# Antibody substitutions against an Asgard lipoate-protein ligase

The target is a lipoate-protein ligase from the Asgard archaea, possibly a single domain of it. Its site spans several strands, a loop and an acidic helical surface.

Target sequence: MGSAELKVPDGKLVEATVKISQGKIKEIRITGDFYMHPEEQIEKLEKALIGVPVEKVNEAITKFFKKKQITLVGVRPEDFAKVILMASRK

Starting antibody Fv: VH: EVQLVQSGAEVKKPGESLKISCKGSGYNFLNYFMGWVRQMPGEGLEWLGIIEPFFAKAKYSPSFQGQVTISVDKSINTAYLHWSSLKASDTAMYFCARFGRGGGSIPGGENNDPPWGQGTLVTVSS VL: EIQMTQSPSTLSASVGDRVTITCRASQSFDDVVAWYQQKPGKAPKLLIYKTSSLASGVPSRFSASGSGTEFTLTISGLQPDDFATYYCQQYDFRRWAFGQGTKVEIK

The two are predicted to dock like this:
């Protein structure tokens, strides 16, 4: 189980905790003081990342936010990918 | 509906152990932090700490680090505050409260009416 | 650790008054302050989140503002139900800090 946090410059804190099995995300939690609306999308993003190979996390996150009506303040989708990859190396 | 129900009042002596509980219902327990707040008699609110329940990751106020333990039992959607050895100075009202983990700076998530438990009065006296 | 200092500690007022409570942070950080109302023996009730946003079901006579290190809660046209203790809170989920409270009493 690995964990990391990222304070986005002029932005908010995002944290990820991951459990990796066979190079893939088995369990994940994304937390922080960023704003995401609808808030239920945080859980949906986590679910969408289950089973994703670590090297494909950026692609999966980009796909998740594509053409969705999600308000995101304080972080960008790339920041989720960055903190998840940081957590996966621990 | 979202509810946080705390265990009943406790009267203890110094040196005894105690574990008080906060059971969450009406929501997905694993999707929110659970926090603990102390209020000493006639005084203000003090943050003790918070737990992310999925991985059971607790974080504590520096003033309370090492003095209490925050834990969860995910199978019964319950958070705990635990003292291994009570002191008279632990006499206080203790509240649990649900907090969002990605609703931005909004306590309790987007609903912005975070449920608080009803409080547990702990009295420690010789 | 960020400390929140409220003023005044106690405020005497009459129904219909305009009252203002100030909360000052020990250092500047993100603008995330909440305000709570608490009555004796009860859990705190959220009034304001995100520094200035009214919580659900809170009367419009409550308002708040602030930035940097100084934040205010204002009650315009004080009502009998408003006699209570008020707390500000910095709520970065990692570094919470409450103000010491302001008791609003009937004059």
């Amino acid at each position: 189980m690995g964990s990391a946090e990222l304070k986005v410059p002029d932005g908010k804190l995002v944290e990820a905790t991951v459990k990796i099995s066979q190079g893939k995300i088995k369990e994940i939690r994304i937390t922080g003081d960023f704003y995401m609306h609808p808030e239920e999308q945080i859980e949906k993003l986590e679910k969408a990342l289950i089973g994703v190979p670590v090297e494909k996390v950026n692609e999966a996150i980009t796909k998740f936010f594509k053409k969705k009506q999600i308000t995101l303040v304080g972080v960008r989708p790339e920041d989720f990918a960055k903190v998840i990859l940081m957590a996966s190396r621990k | 509906e979202v509810q946080l129900v705390q265990s009943g009042a406790e009267v203890k002596k110094p040196g005894e152990s105690l574990k008080i509980s906060c059971k969450g219902s009406g929501y997905n327990f694993l999707n929110y932090f659970m926090g603990w707040v102390r209020q000493m008699p006639g005084e203000g609110l003090e943050w003790l700490g918070i737990i992310e329940p999925f991985f059971a990751k607790a974080k504590y106020s520096p003033s309370f680090q090492g003095q209490v333990t925050i834990s969860v039992d995910k199978s019964i959607n319950t958070a705990y505050l635990h003292w291994s050895s009570l002191k008279a100075s632990d006499t206080a009202m203790y509240f649990c409260a649900r907090f969002g983990r990605g609703g931005g700076s909004i306590p309790g998530g987007e609903n912005n009416d975070p449920p608080w438990g009803q409080g547990t009065l702990v009295t420690v006296s010789s | 650790e960020i400390q929140m200092t409220q003023s005044p500690s106690t405020l005497s007022a009459s129904v219909g008054d305009r009252v203002t409570i100030t909360c000052r942070a020990s250092q500047s950080f993100d603008d995330v302050v909440a305000w709570y109302q608490q009555k004796p023996g009860k859990a705190p009730k959220l009034l304001i989140y995100k520094t200035s946003s009214l919580a659900s079901g809170v009367p419009s006579r409550f308002s708040a503002s602030g930035s940097g290190t100084e934040f205010t809660l204002t009650i315009s046209g004080l009502q009998p139900d408003d006699f209570a203790t008020y707390y500000c809170q910095q709520y970065d989920f990692r570094r919470w800090a409450f103000g010491q409270g302001t008791k609003v009493e009937i004059k």

H: and L: mark the antibody's heavy and light chains, each numbered sequentially; unprefixed residues belong to the target. Each mutant is compared with the baseline, the best design so far. Every structure, gain, loss and tie here is computed rather than measured.

## H:Glu52Asp/H:Glu110Leu/L:Asp30His

Problem: H:Glu52 pairs with Arg29, L:Asp30 pairs with Lys12, and H:Glu110 in CDR-H3 hydrogen-bonds to His37 and Glu39. What happens when all three change?

Solution: The mutant comes out level in the prediction, so the baseline stays. H:Asp52 keeps the salt bridge, H:Leu110 rests against His37, and L:His30 meets Asp10. The lost polar contacts seem dispensable or compensated.

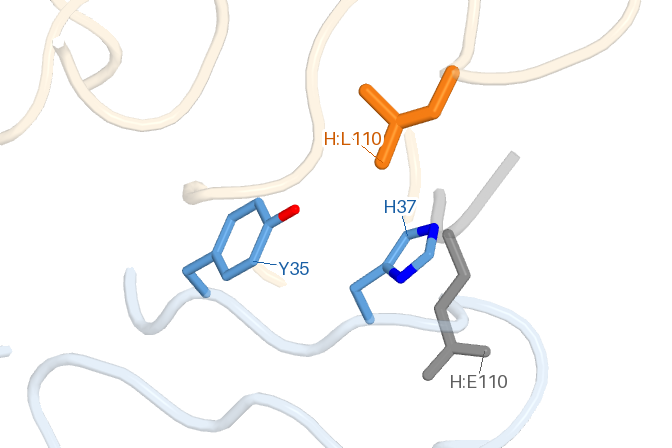
H:Glu110Leu near Tyr35 and His37, with the old binder overlaid on the new pose, the old side chain gray, the new orange and target residues blue. Throughout, dashed lines are the polar contacts of just the one model drawn; the discussion ignores those that don't recur across predictions.

## H:Gly103Lys/L:Asp30Glu

Problem: H:Gly103 grazes Phe34, Tyr35 and Glu39, while L:Asp30 pairs with Lys12. Do longer side chains help?

Solution: The prediction is again a tie. H:Lys103 lies along Asp33, Phe34 and Tyr35 but approaches the like-charged Lys12, and L:Glu30 loses the salt bridge. Added packing may offset poorer charge pairing.

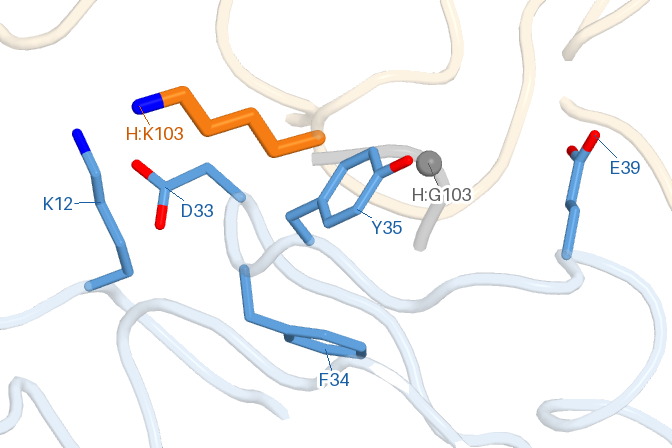
H:Gly103Lys with Lys12, Asp33, Phe34, Tyr35 and Glu39.

## H:Leu30Thr/L:Phe93His

Problem: H:Leu30 brushes Arg29, and L:Phe93 in CDR-L3 covers Leu13, Thr31, Gly32 and Asp33. How do more polar residues fare?

Solution: This mutant comes out ahead in the prediction and becomes the baseline. H:Thr30 remains peripheral, while L:His93 contacts Lys7 and hydrogen-bonds to Asp33 through its backbone. A polar ring may suit these charged surroundings, though either substitution could be responsible.

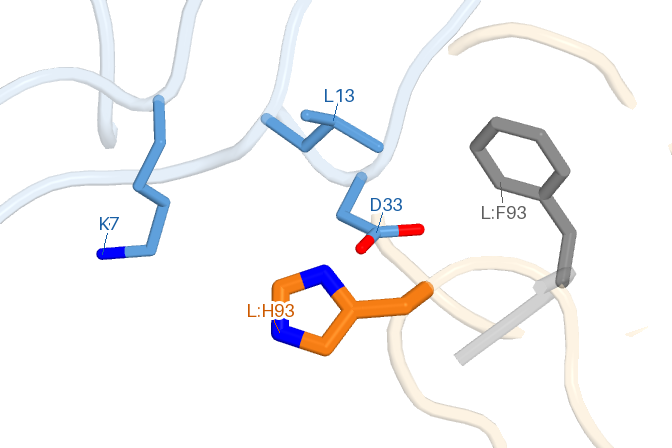
L:Phe93His with Lys7, Leu13 and Asp33, the old binder overlaid on the new pose.

## H:Arg101Ser/L:Asp92Phe

Problem: H:Arg101 packs against Thr31 and Ile42 and pairs with Glu46, although it is close to Arg29. L:Asp92 sits near Asp33. What follows from removing both charges?

Solution: The mutant falls far behind in the prediction, with no reliable placement on the target. Serine lacks arginine's reach and charge, so losing the Glu46 salt bridge is a plausible cause.

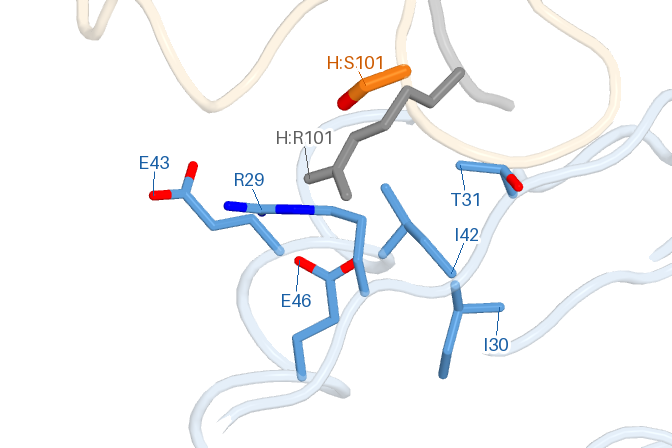
H:Arg101Ser with Arg29, Thr31, Ile42 and Glu46.

## H:Phe54Arg/H:Glu110His

Problem: H:Phe54 in CDR-H2 lies against Glu27 and Arg29, and H:Glu110 hydrogen-bonds to His37 and Glu39. Can arginine and histidine take over?

Solution: The prediction puts this pair far behind, and the binding mode becomes uncertain. Arginine at H:54 would exchange aromatic packing for a positive charge beside Arg29, which may be the liability.

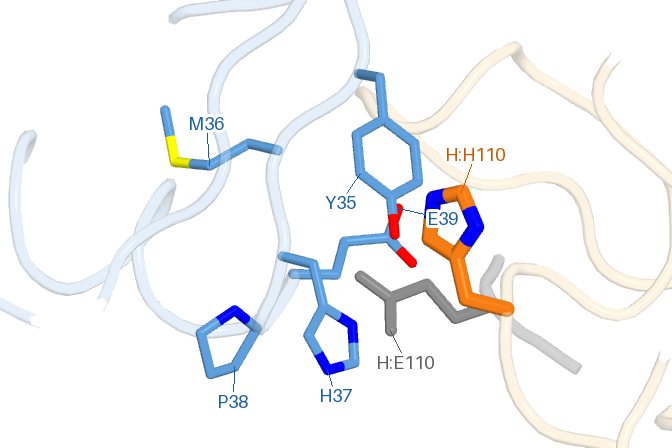
H:Glu110His with Tyr35, His37, Pro38 and Glu39.

## H:Phe33Glu/L:Phe29Val

Problem: H:Phe33 in CDR-H1 rests on Thr31, while L:Phe29 has no lasting target contact. What does replacing both rings do?

Solution: Coming out ahead in the prediction, the mutant becomes the baseline. H:Glu33 still touches Thr31, and L:Val29 stays clear of the target. H:Arg101 moves from Arg29 toward Glu39, so the benefit may be indirect.

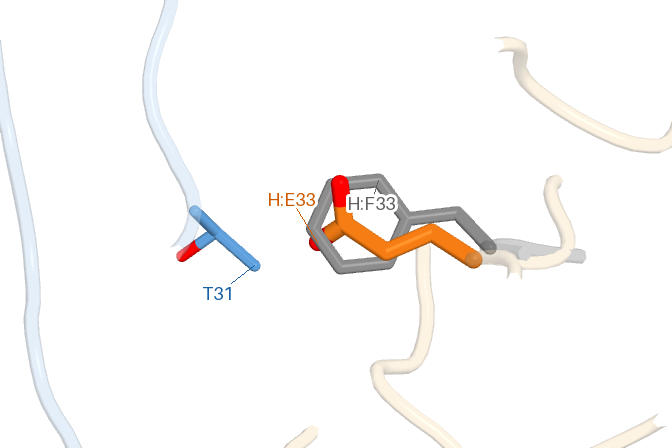
H:Phe33Glu beside Thr31.

## H:Asn28Gln/H:Glu33Asn/L:Asp30Tyr

Problem: H:Asn28 skims Glu43, H:Glu33 touches Thr31, and L:Asp30 pairs with Lys12. How does an uncharged set compare?

Solution: It finishes far behind in the prediction. H:Gln28 leaves the target, and H:Asn33 and L:Tyr30 only graze their partners. H:Arg101 returns toward Arg29 and loses hydrogen bonds to Ile30 and Glu39, which may explain part of the drop.

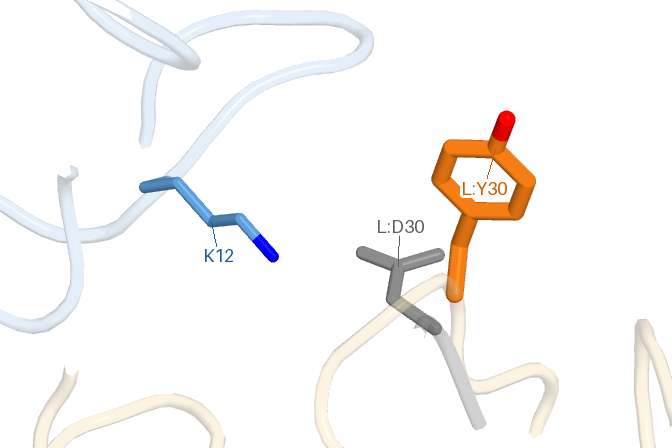
L:Asp30Tyr beside Lys12.

## H:Glu33Ser/H:Arg101Pro

Problem: H:Glu33 touches Thr31, while H:Arg101 bonds to the Ile30 backbone, packs against Glu39 and Ile42, and pairs with Glu46. Can serine and proline stand in?

Solution: This mutant lands far behind in the prediction. H:Ser33 loses contact, H:Pro101 keeps only its packing on Glu39, and CDR-H3 backbone bonds to Phe34 and Met36 disappear. Proline probably both removes an anchor and distorts the loop.

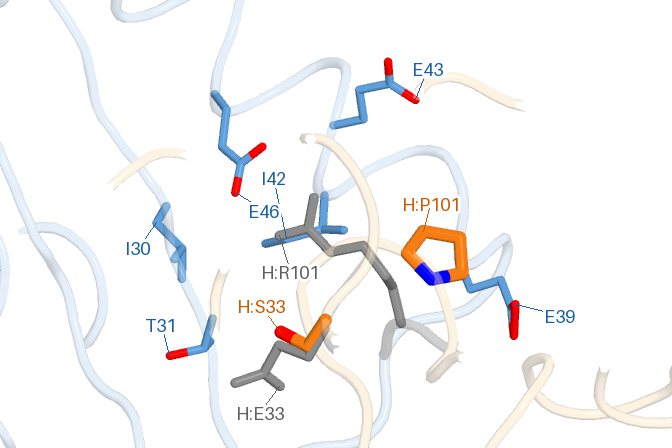
H:Arg101Pro and H:Glu33Ser with Ile30, Thr31, Glu39, Ile42 and Glu46.

## H:Glu33Leu/H:Phe54Arg/H:Gly102Asn

Problem: H:Glu33 contacts Thr31, H:Phe54 contacts Glu27 and Arg29, and H:Gly102 makes a backbone bond with Met36. What comes of changing them together?

Solution: The baseline stays far ahead in the prediction. H:Leu33 hardly reaches Thr31, and H:Asn102 touches Phe34 but loses the Met36 bond. Both H:Arg54 and H:Arg101 now sit near Arg29, suggesting repulsion.

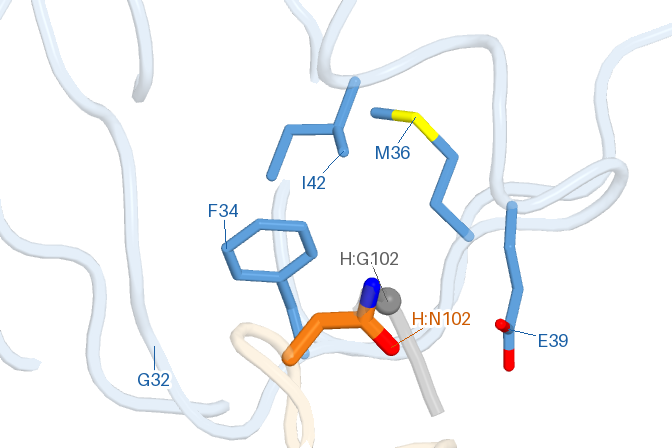
H:Gly102Asn with Gly32, Phe34, Met36, Glu39 and Ile42.

## H:Asn31Leu/H:Phe55Asp/H:Gly100Asn

Problem: H:Asn31 hydrogen-bonds to Arg29 and Glu43, and H:Gly100 brushes Glu39. H:Phe55 covers Met1, Thr17, Val18, Glu27, Ile28 and Arg29. How does this combination fare?

Solution: It comes out far behind in the prediction, without a dependable pose. Aspartate cannot cover the strands as a ring does and would bring negative charge near Glu27, though the other substitutions may contribute.

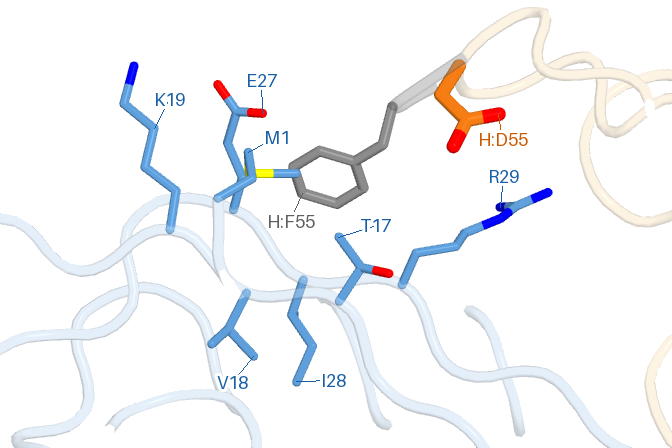
H:Phe55Asp with Met1, Thr17, Val18, Glu27, Ile28 and Arg29.

## H:Gly102Leu/H:Gly103Ala/H:Glu110Arg

Problem: In this baseline, H:Gly102 bonds to the Met36 backbone, H:Gly103 grazes Phe34 and Tyr35, and H:Glu110 hydrogen-bonds to Tyr35. What do added bulk and a reversed charge do to CDR-H3?

Solution: The prediction places the mutant ahead, and all three substitutions carry forward. H:Leu102 nestles against Thr31, Phe34, Glu39 and Ile42, while H:Ala103 bonds to the Gly32 backbone. H:Arg110 lies along Glu39 and Glu40 and pairs with Glu43. Hydrophobic packing and a positive charge facing the acidic helix probably both help.

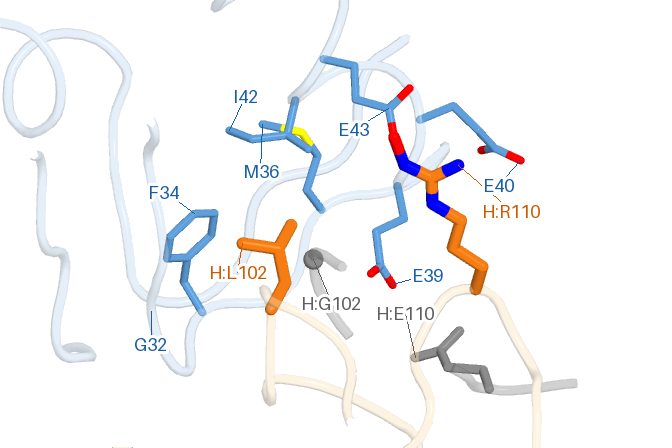
H:Gly102Leu and H:Glu110Arg with Phe34, Glu39, Glu40, Ile42 and Glu43.

## H:Asn31Ile/L:Asp30Tyr

Problem: H:Asn31 hydrogen-bonds to Glu43, and L:Asp30 pairs with Lys12. Can packing replace these polar links?

Solution: The mutant comes out behind in the prediction. H:Ile31 and L:Tyr30 touch the same partners without those bonds, and L:Asp92 takes over the Lys12 salt bridge. Since L:30 has tolerated losing that bridge, tyrosine's bulk or the missing Glu43 bond seems likelier to matter.

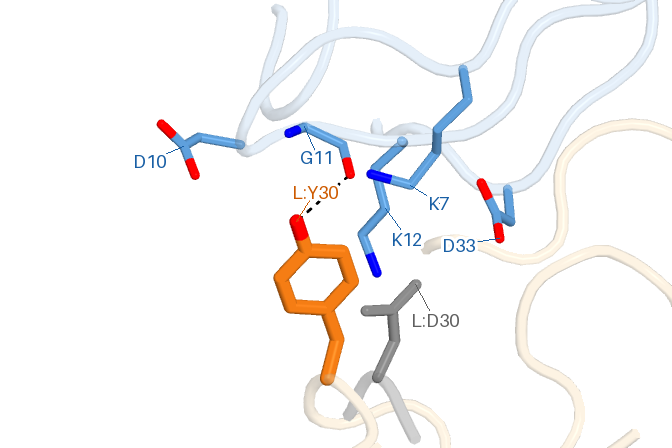
L:Asp30Tyr with Lys7, Asp10, Lys12 and Asp33.

## H:Thr30Asp/H:Arg101Tyr/H:Arg110Phe

Problem: H:Thr30 skims Arg29, H:Arg101 pairs with Glu46, and H:Arg110 pairs with Glu43. How do an acid and two aromatic rings compare?

Solution: They trail far behind in the prediction, and no convincing complex emerges. Neither ring can form a salt bridge, so the antibody probably loses its hold on the acidic helix.

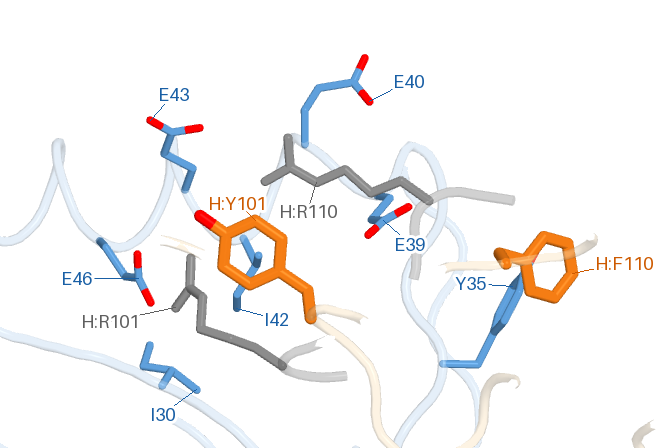
H:Arg101Tyr and H:Arg110Phe with Ile30, Glu39, Glu40, Glu43 and Glu46.

## H:Glu33Pro/H:Gly104Asp

Problem: H:Glu33 now only brushes Thr31, while H:Gly104 makes a backbone bond with Phe34. What do proline and aspartate bring?

Solution: The pair ends up behind in the prediction. Neither new residue keeps a target contact, and H:Arg101 and H:Ala103 lose their backbone bonds to Gly32. Glycine's flexibility may help the loop follow the target's backbone.

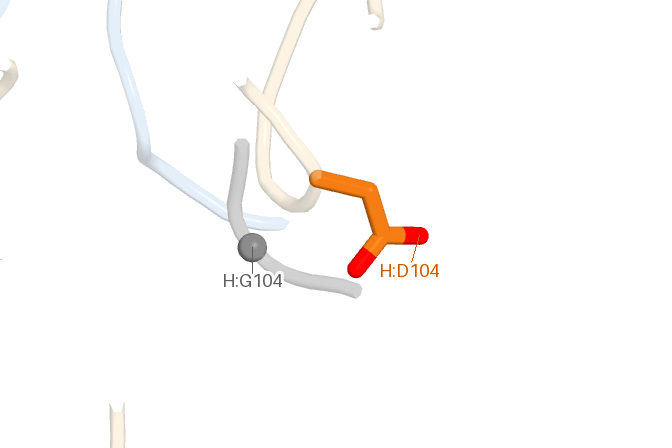
H:Gly104Asp, the old binder overlaid on the new pose, with no target residue near enough to draw.

## H:Glu33Phe/H:Ala103Pro/L:Arg94Lys

Problem: H:Glu33 grazes Thr31, H:Ala103 bonds to Gly32 and touches Asp33, and L:Arg94 contacts Leu13 and pairs with Glu5. Where does this mutant land?

Solution: It draws level in the prediction, leaving the baseline in place. H:Phe33 packs against Thr31, H:Pro103 keeps Asp33 but loses the Gly32 bond, and L:Lys94 retains both partners. Glutamate at H:33 therefore appears inessential in this setting.

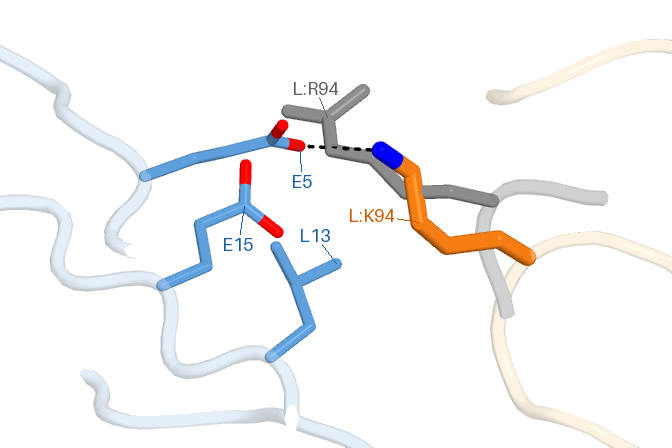
L:Arg94Lys with Glu5, Leu13 and Glu15.

## H:Gly109Arg/L:Arg94Lys

Problem: H:Gly109 brushes Glu39, and L:Arg94 contacts Glu5 and Leu13. What does an extra arginine do alongside the lysine swap?

Solution: The prediction leaves this mutant behind. H:Arg109 pairs with Glu39, but L:Lys94 loses Glu5 this time, and H:Asn31 loses its Glu43 bond. A shift in the interface may cost more than the new salt bridge gains.

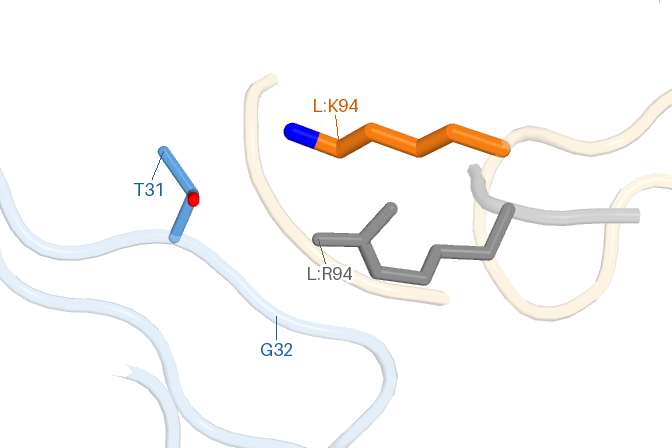
L:Arg94Lys with Thr31 and Gly32, the old binder overlaid on the new pose.

## H:Leu102Phe/H:Gly109Asp

Problem: H:Leu102 sits among Thr31, Phe34, Glu39 and Ile42, and H:Gly109 skims Glu39. How do a ring and an acid fit?

Solution: This mutant drops far behind in the prediction. H:Phe102 reaches Met36, H:Asp109 makes no lasting contact, and H:Arg101 and H:Arg110 lose hydrogen bonds to Ile30 and Glu39. The ring may displace the loop, or H:109 may need glycine's flexibility.

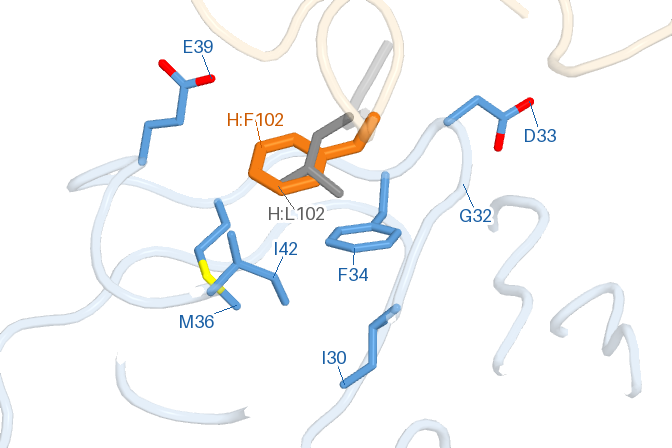
H:Leu102Phe with Phe34, Met36, Glu39 and Ile42.

## L:Val32Leu/L:Asp92Leu

Problem: L:Val32 in CDR-L1 makes no stable target contact, while L:Asp92 lies against the like-charged Asp33. What do two leucines change?

Solution: The mutant comes out ahead in the prediction and becomes the baseline. L:Leu32 reaches Asp33, L:Leu92 only grazes it, and H:Gly104 and L:His93 gain backbone hydrogen bonds to it. Relieving repulsion may help, although phenylalanine at L:92, paired with H:Arg101Ser, shows no such benefit.

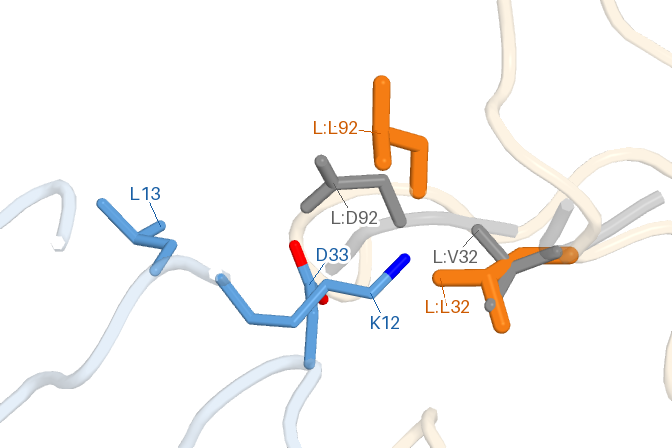
L:Asp92Leu and L:Val32Leu with Lys12, Leu13 and Asp33.

## What the target wants from a binder

The best design finishes far ahead of the start in the prediction and has a confidently modelled interface. It carries H:Leu30Thr/H:Phe33Glu/H:Gly102Leu/H:Gly103Ala/H:Glu110Arg and L:Phe29Val/L:Val32Leu/L:Asp92Leu/L:Phe93His.

Final sequence: VH: EVQLVQSGAEVKKPGESLKISCKGSGYNFTNYEMGWVRQMPGEGLEWLGIIEPFFAKAKYSPSFQGQVTISVDKSINTAYLHWSSLKASDTAMYFCARFGRLAGSIPGGRNNDPPWGQGTLVTVSS VL: EIQMTQSPSTLSASVGDRVTITCRASQSVDDLVAWYQQKPGKAPKLLIYKTSSLASGVPSRFSASGSGTEFTLTISGLQPDDFATYYCQQYLHRRWAFGQGTKVEIK

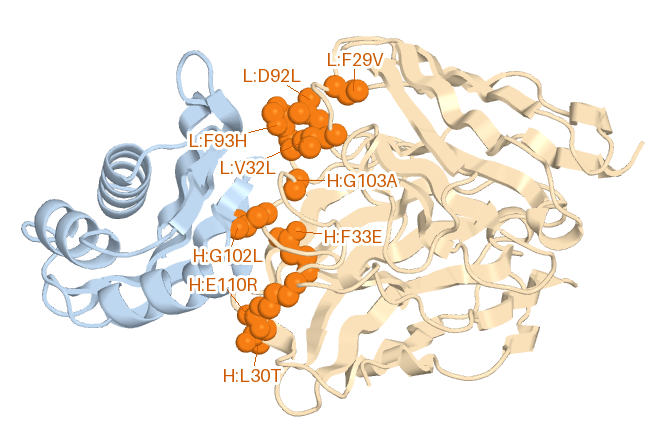
The final complex, with the target pale blue, the binder pale orange and side chains that differ from the start as orange spheres.

No substitution is tested alone, so individual preferences are inferences. At the helix, the predictions favor arginines at H:101 and H:110 facing Glu46 and Glu43, a hydrogen-bonding asparagine at H:31, and a leucine-sized hydrophobe at H:102 between Phe34 and Ile42. Alanine at H:103 and glycine at H:104 accompany backbone pairing along Gly32 to Phe34.

On the strands, they favor aromatic rings at H:54 and H:55, with H:Lys57 bonding to Ser3 and Thr17, and H:Lys59 and L:Arg94 meeting Glu15. Around Asp33, they favor leucines at L:32 and L:92 and histidine at L:93.

The predictions discourage replacing H:Arg101 or the glycines at H:104 and H:109. They also disfavor arginine at H:54, aspartate at H:55, tyrosine at L:30, and asparagine or phenylalanine at H:102.